The target was a BolA family transcriptional regulator from an unclassified member of Candidatus Melainabacteria, possibly a single domain of the protein. The binder was a 65-residue minibinder.

Target sequence: MITLLEIENKINQKLKTIHLEVIDLRGGDHIQVIAVSPDFENKSLIDQHKIIYEILSLEMKSNVIHALTLKTYSPSQWEKVKPGFKKELGHEI

Starting binder sequence: SERTKRIARALLRRARAQGGSKELMVATYLYLNGVPLSAIDAKLTAEPYSDSDMAEIVRRIEAKL

A model of the two together, with the target as the first chain:
Amino acid sequence: MITLLEIENKINQKLKTIHLEVIDLRGGDHIQVIAVSPDFENKSLIDQHKIIYEILSLEMKSNVIHALTLKTYSPSQWEKVKPGFKKELGHEI
Amino acid sequence: SERTKRIARALLRRARAQGGSKELMVATYLYLNGVPLSAIDAKLTAEPYSDSDMAEIVRRIEAKL
């Protein structure tokens, strides 16, 4: 089992973040990550997501994280969405 | 691994048979990159992907096979 704080720490070890939120959607193993990072600037959404999958690859392979949902933004992208941003499935925690 | 490629090829064939299913294409891509199929929420992951993102995903799948 992994805690939300441990997931946050793993991400912050490899990725600079302006905003990072790790949400338990269900049972401690259905996780949503919302990450805003300058390291995502000029990267495709595909490559932004790939970075997070690589950071958490051991946890997914071991089934400690059973499902991972990602919302990733560069700072530039975040400024465009921030006023209307809504979390995915935030009411089911 | 060769087993991973066999499974990915089967998933890709299935996605193409379903009219280019966005969900199956994303699942195939992530599986080729070492993400277990059980950990993939392909519908939610693929939701923000544009048509150009999906074309890039297809290219990356084909390059790994």

The site on the target comprised a helical face bearing Leu45, Ile46, Asp47, His49, Lys50 and Tyr53, a neighbouring patch at Met60 and Lys61, and a loop running through His66 into the strand from Ala67 to Lys71. All structures were predicted, and each effect came from comparing computed assessments of the interface, not from experiment. Each trial modified the baseline, meaning the best design up to that point.

## Trial 1: L30W

Leu30, in the binder's second helix, rested against the target's Tyr53. With L30W, the design ranked far higher and became the baseline. Trp30 kept the Tyr53 contact and also reached Ile46, His49 and Lys50. Its broad indole ring probably covered a stretch of the target helix that leucine was too small to span.

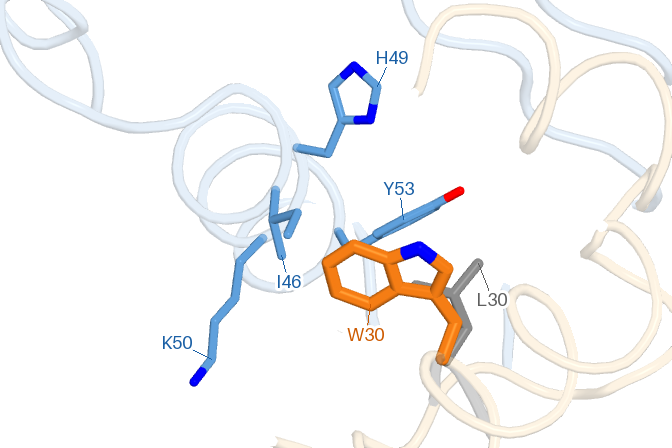
L30W is shown with target residues Ile46, His49, Lys50 and Tyr53, with the old side chain in gray, the new one in orange and the target's residues in blue. Only one of the repeated predictions is pictured each time, with dashes for its possible hydrogen bonds; the discussion ignores those that don't recur across predictions.

## Trial 2: N33E

Asn33, further along the same helix, only grazed the target's Lys50. N33E produced a large predicted loss and was discarded. The variant could not be placed on the target reliably, so the cause remained uncertain. Although glutamate might have paired with Lys50, it may instead have been repelled by the target's nearby Glu54.

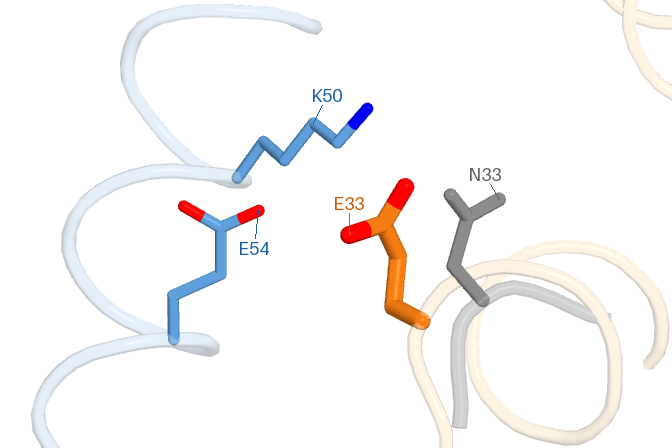
N33E is shown beside target Lys50 and Glu54, with the variant superimposed on the baseline pose.

## Trial 3: R16K, V35I and L44E

Binder Arg16 in the first helix had no consistent target contact, Val35 in a loop lay against Tyr53 and Met60, and Leu44 in the third helix met Thr69. Together, R16K, V35I and L44E left the ranking essentially unchanged, and the baseline was retained.

Lys16 stayed off the interface, Ile35 kept valine's partners, and Glu44 only brushed Thr69. Binder Asp53 gained contact with Ile46, while binder Ala39 lost a backbone hydrogen bond to Leu68. The mutations may have been individually mild or may have offset one another.

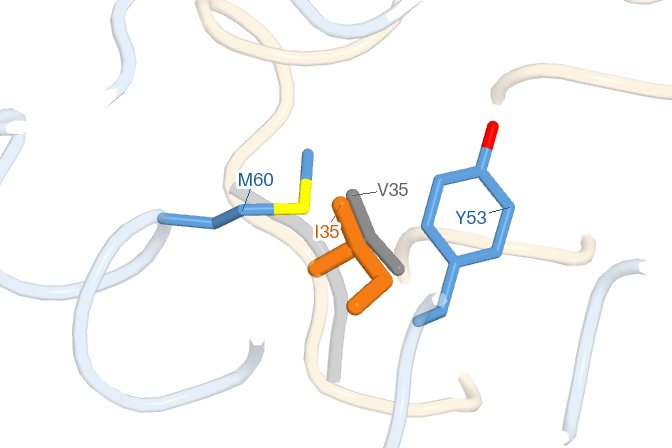
V35I is shown with target Tyr53 and Met60.

## Trial 4: A27I, Y31F and L44A

Neither Ala27 nor Tyr31, both in the binder's second helix, touched the target consistently, whereas Leu44 leaned on Thr69. The combination of A27I, Y31F and L44A outperformed the baseline in silico, and all three were carried forward.

Ile27 and Phe31 remained off the interface, Ala44 made only slight contact with Thr69, and binder Asp53 again settled against Ile46. These contacts did not readily explain the gain. Better packing within the binder was one possibility, but no single mutation could be credited.

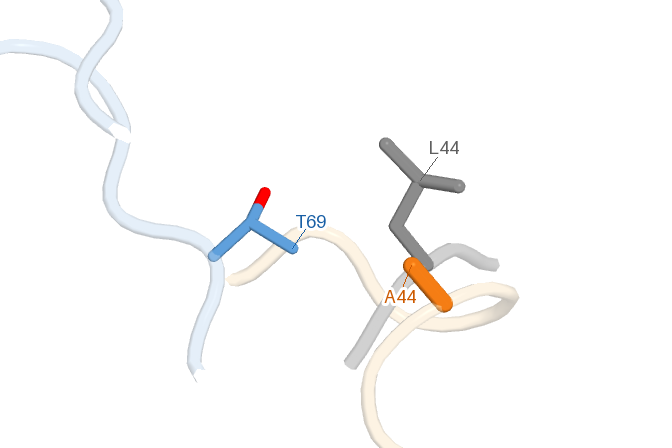
L44A is shown with target Thr69.

## Trial 5: W30Y

W30Y exchanged the binder tryptophan that spanned Ile46, His49, Lys50 and Tyr53 for another aromatic residue. The variant ranked far lower and was dropped. No trustworthy binding arrangement emerged. Aromatic character alone was apparently insufficient, perhaps because tyrosine's single ring and polar tip could not reproduce the shape of the indole.

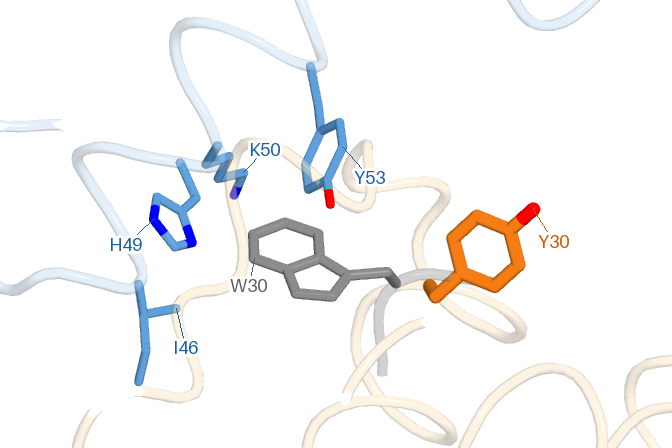
W30Y is overlaid on the baseline pose with target Ile46, His49, Lys50 and Tyr53.

## Trial 6: Y29M

Tyr29, adjacent to the binder's tryptophan, sat against the target's Ile46. Y29M was expected to hurt binding severely and was not kept. Here too the modelled complex was too uncertain to yield contacts. A flexible methionine may have been a poor substitute for a rigid ring over this hydrophobic residue.

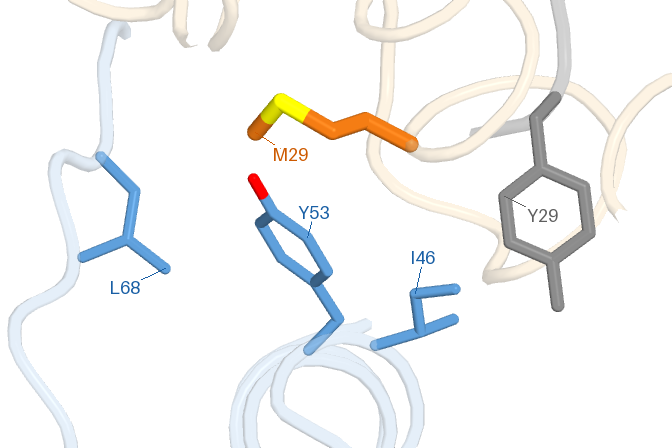
Y29M is overlaid on the baseline pose with target Ile46, Tyr53 and Leu68.

## Trial 7: A39P

Ala39, in the binder loop after the second helix, touched Met60 and formed a main-chain hydrogen bond with the target's Leu68. A large predicted loss followed from A39P, leaving the baseline in place. Pro39 had no stable contact with the target, and binder Val35 came away from Met60. Proline lacks an amide hydrogen and restricts the backbone, and either property could have prevented the loop from pairing with the target strand.

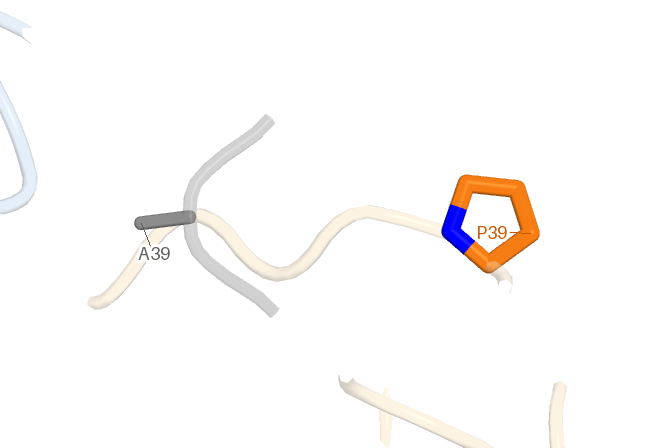
A39P is shown with the earlier binder superimposed on the new pose and no target residue near enough to be drawn.

## Trial 8: W30M

W30M placed a flexible, unbranched side chain where binder Trp30 covered Ile46, His49, Lys50 and Tyr53. It underperformed by a wide margin in silico and was rejected.

Met30 reached only Tyr53, as the original leucine had, and the bond between binder Ala39 and Leu68 disappeared. New hydrogen bonds from binder Asp41 to Thr69 and from binder Thr45 to Tyr53 evidently did not compensate. The position seemed to need breadth as well as hydrophobicity.

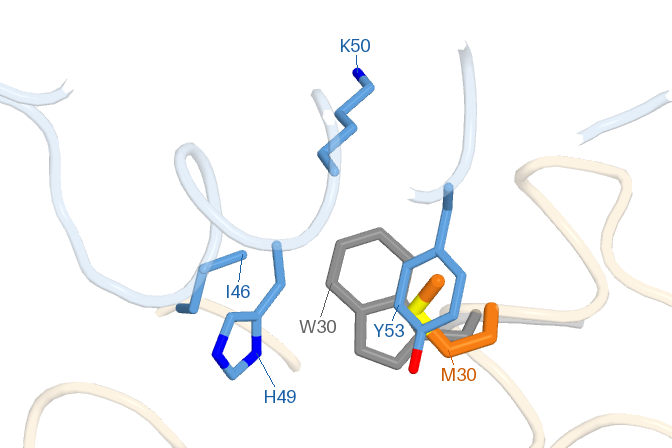
W30M is shown with target Ile46, His49, Lys50 and Tyr53.

## Trial 9: A39E

A39E put a longer, charged side chain on the binder loop residue that contacted Met60 and bonded to the Leu68 backbone. This design ranked far below the baseline and was set aside. Glu39 lay against Met60 and His66, but the backbone bond was gone. Taken with the proline result, this suggested that close approach to the strand required a small residue with an ordinary backbone.

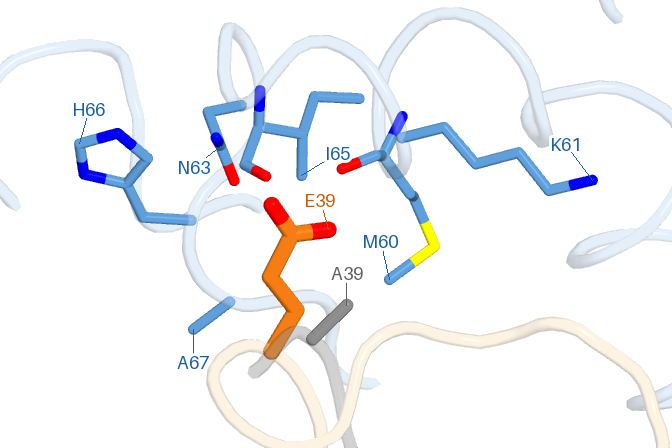
A39E is shown with target Met60, Lys61, Asn63, Ile65, His66 and Ala67.

## Trial 10: P36S

Pro36, in the same binder loop, nestled against the target's Met60 and Lys61. For P36S the predicted loss was large, so proline stayed.

Ser36 scarcely reached either residue. Binder Ser38 gained a hydrogen bond to Asn63, but the Val35 contact with Met60 and the Ala39 bond to Leu68 were both lost. Proline probably supplied a nonpolar surface while also holding the loop in shape for its neighbours.

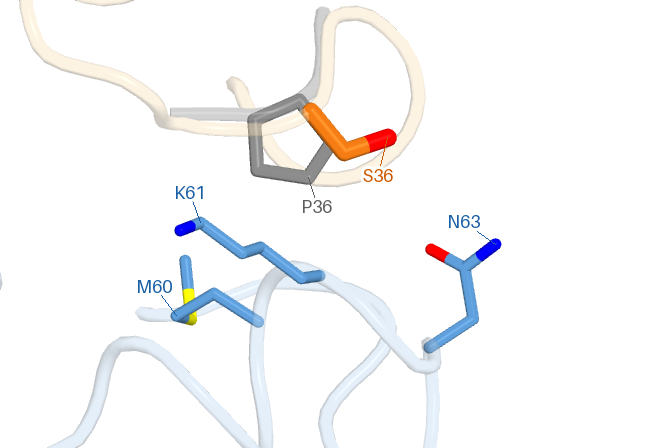
P36S is shown with target Met60, Lys61 and Asn63.

## Trial 11: P48Q

Pro48, in the binder's third helix, contacted the target's Leu45. P48Q gave a predicted gain and was adopted into the baseline.

Gln48 traded that contact for a hydrogen bond to the backbone of Leu70. Further bonds formed from the binder's Ser38 and the backbone of its Ala39 to the His66 backbone, and from its Asp41 to Thr69, while its Asp53 eased away from Ile46. The long amide side chain likely secured the far end of the target strand, and removing proline may have let the preceding binder segment align with it more closely.

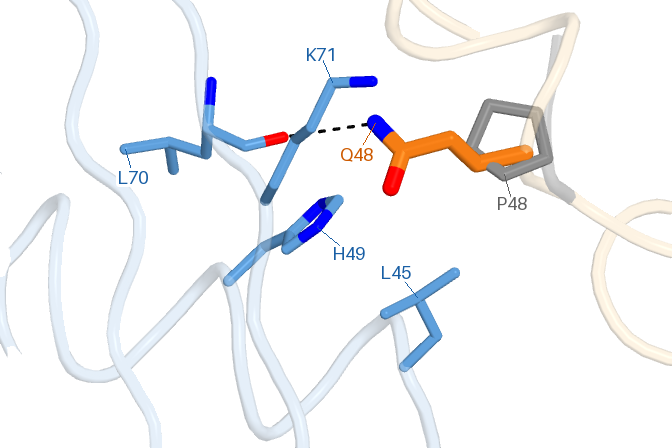
P48Q is shown with target Leu45, His49, Leu70 and Lys71.

## Trial 12: W30H, P36H and T45H

W30H, P36H and T45H introduced histidine at three binder positions. Trp30 had covered the target helix from Ile46 to Tyr53, Pro36 had met Met60 and Lys61, and Thr45 in the third helix had lightly touched His49 and Tyr53. The triple mutant ranked far lower and was not retained.

The binder shifted on the target. His30 contacted only Tyr53, to which it hydrogen-bonded, and His36 just skimmed His66. His45 touched Thr69 and bonded to Tyr53 and the Leu70 backbone. Binder Ser38 and Ala39 lost their bonds to His66, and Ala39 left Met60. The new polar contacts probably could not replace the lost packing, although the individual effects were not separable.

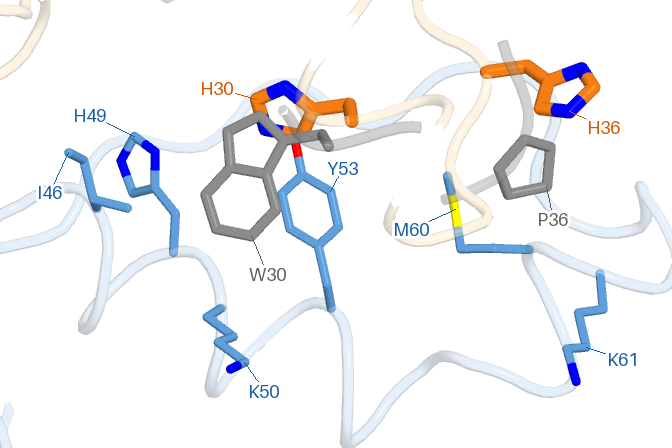
W30H and P36H are shown with target Ile46, His49, Lys50, Tyr53, Met60 and Lys61.

## Trial 13: T45A

T45A shortened binder Thr45, which had only marginal contact with His49 and Tyr53. The mutation was expected to hurt binding, and threonine was kept.

Ala45 still grazed Tyr53, but the binder loop rearranged its contacts. Its Leu37 met Tyr53, and its Asp41 touched Ala67 and bonded to the Leu68 backbone. Meanwhile Ser38 and Ala39 lost their bonds to His66, and Ala39 parted from Met60. Thr45 may therefore have helped to position the loop despite touching little itself.

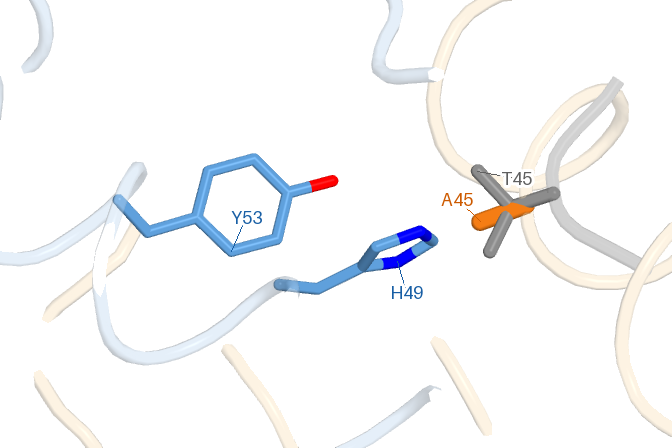
T45A is shown with target His49 and Tyr53.

## Trial 14: Y29F, V35T and T45V

In the baseline, binder Tyr29 rested on Ile46, Val35 bridged Tyr53 and Met60, and Thr45 brushed His49 and Tyr53. Combining Y29F, V35T and T45V brought a large predicted loss, and none was carried forward.

Phe29 and Val45 preserved their predecessors' contacts, but Thr35 kept only Met60, and the bonds from binder Ser38 and Ala39 to His66 vanished. A polar group in the hydrophobic patch at position 35 was a plausible cause. So was the missing hydroxyl at position 45, since every variant lacking Thr45 in this background lost those same bonds. Tyr29's hydroxyl could also have mattered.

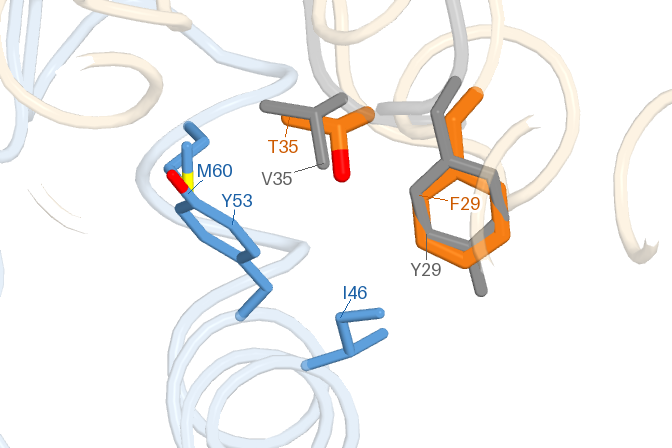
V35T and Y29F are shown with target Ile46, Tyr53 and Met60.

## Trial 15: Y49F

Tyr49, in the loop after the binder's third helix, lay against Leu45, Ile46 and His49 and hydrogen-bonded to that histidine. Y49F strongly underperformed in silico and was discarded. Phe49 retained all the packing but could not form the hydrogen bond. Because only the hydroxyl had been removed, its bond to the target's His49 was the most likely source of the difference.

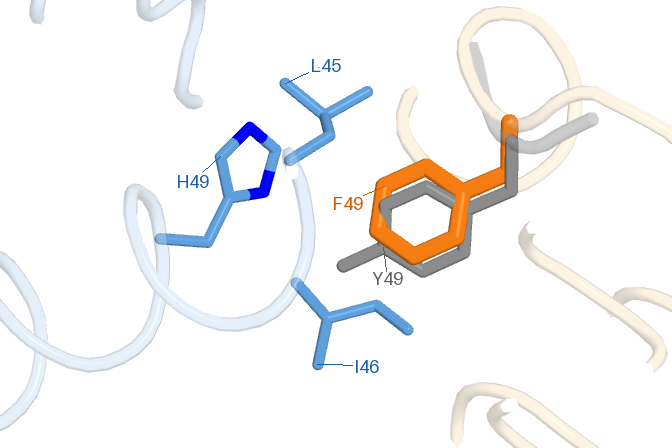
Y49F is shown with target Leu45, Ile46 and His49.

## Trial 16: D53S, I57M and R60E

In the binder's fourth helix, Asp53 lay at the fringe of Leu45 and Ile46, Ile57 pressed on Ile46, and Arg60 formed a salt bridge with Asp47. With D53S, I57M and R60E, the design ranked lower, and the baseline stood.

Ser53 grazed Ile46 and Met57 still packed against it, but binder Glu56 lost its contact there. Glu60 had no lasting partner. Replacing a salt bridge with a like charge near Asp47 was a reasonable explanation, though it was not tested alone.

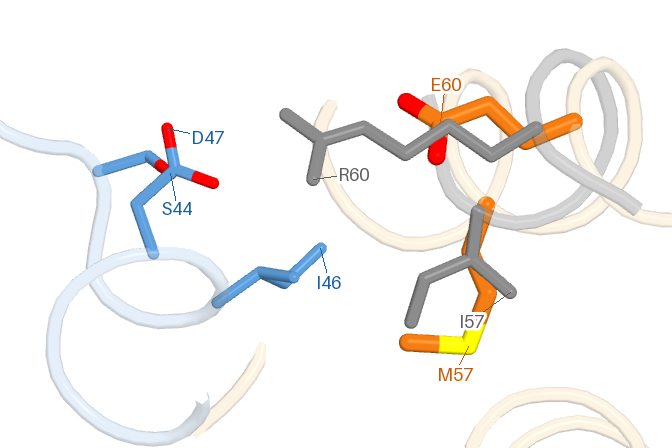
I57M and R60E are shown with target Ser44, Ile46 and Asp47.

## The final design and the target's preferences

The best design came from trial 11 and carried A27I, L30W, Y31F, L44A and P48Q. It ranked far higher than the starting binder, and its interface was predicted with confidence.

Final binder sequence: SERTKRIARALLRRARAQGGSKELMVITYWFLNGVPLSAIDAKATAEQYSDSDMAEIVRRIEAKL

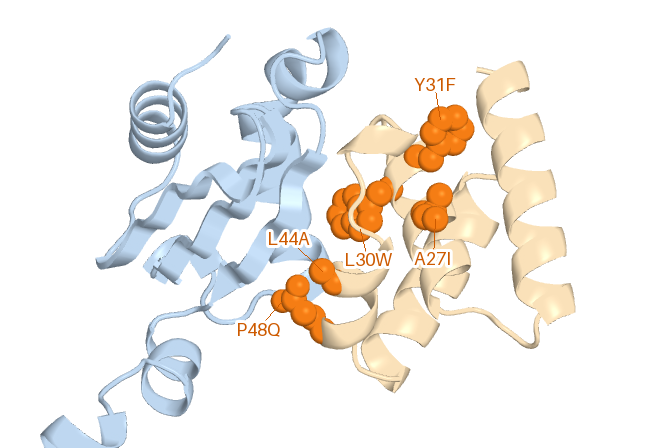
The final complex is shown with the target in pale blue, the binder in pale orange and the side chains that differ from the start as orange spheres.

Against the target's helical face, the predictions favored broad aromatic coverage. Binder position 30 needed tryptophan to span Ile46, His49, Lys50 and Tyr53, and leucine, methionine and tyrosine all fell well short. Tyrosine was preferred to methionine at position 29, over Ile46, and to phenylalanine at position 49, where its hydroxyl bonded to His49. Ile57 and Glu56 added packing on Ile46, and a positive residue at position 60 appeared to suit Asp47.

At the Met60 patch and along the strand, the predictions favored a compact, well-shaped binder loop, with a nonpolar branched residue at 35, proline at 36 and alanine at 39. The preferred arrangement had hydrogen bonds from binder Ser38 and Ala39 to the backbone of His66, from Ala39 to that of Leu68, from Asp41 to Thr69, and from Gln48 to the backbone of Leu70, with Thr45 possibly in support. The changes to avoid were glutamate at 33, proline or glutamate at 39, and others that disturbed this loop or gave up nonpolar coverage for scattered hydrogen bonds.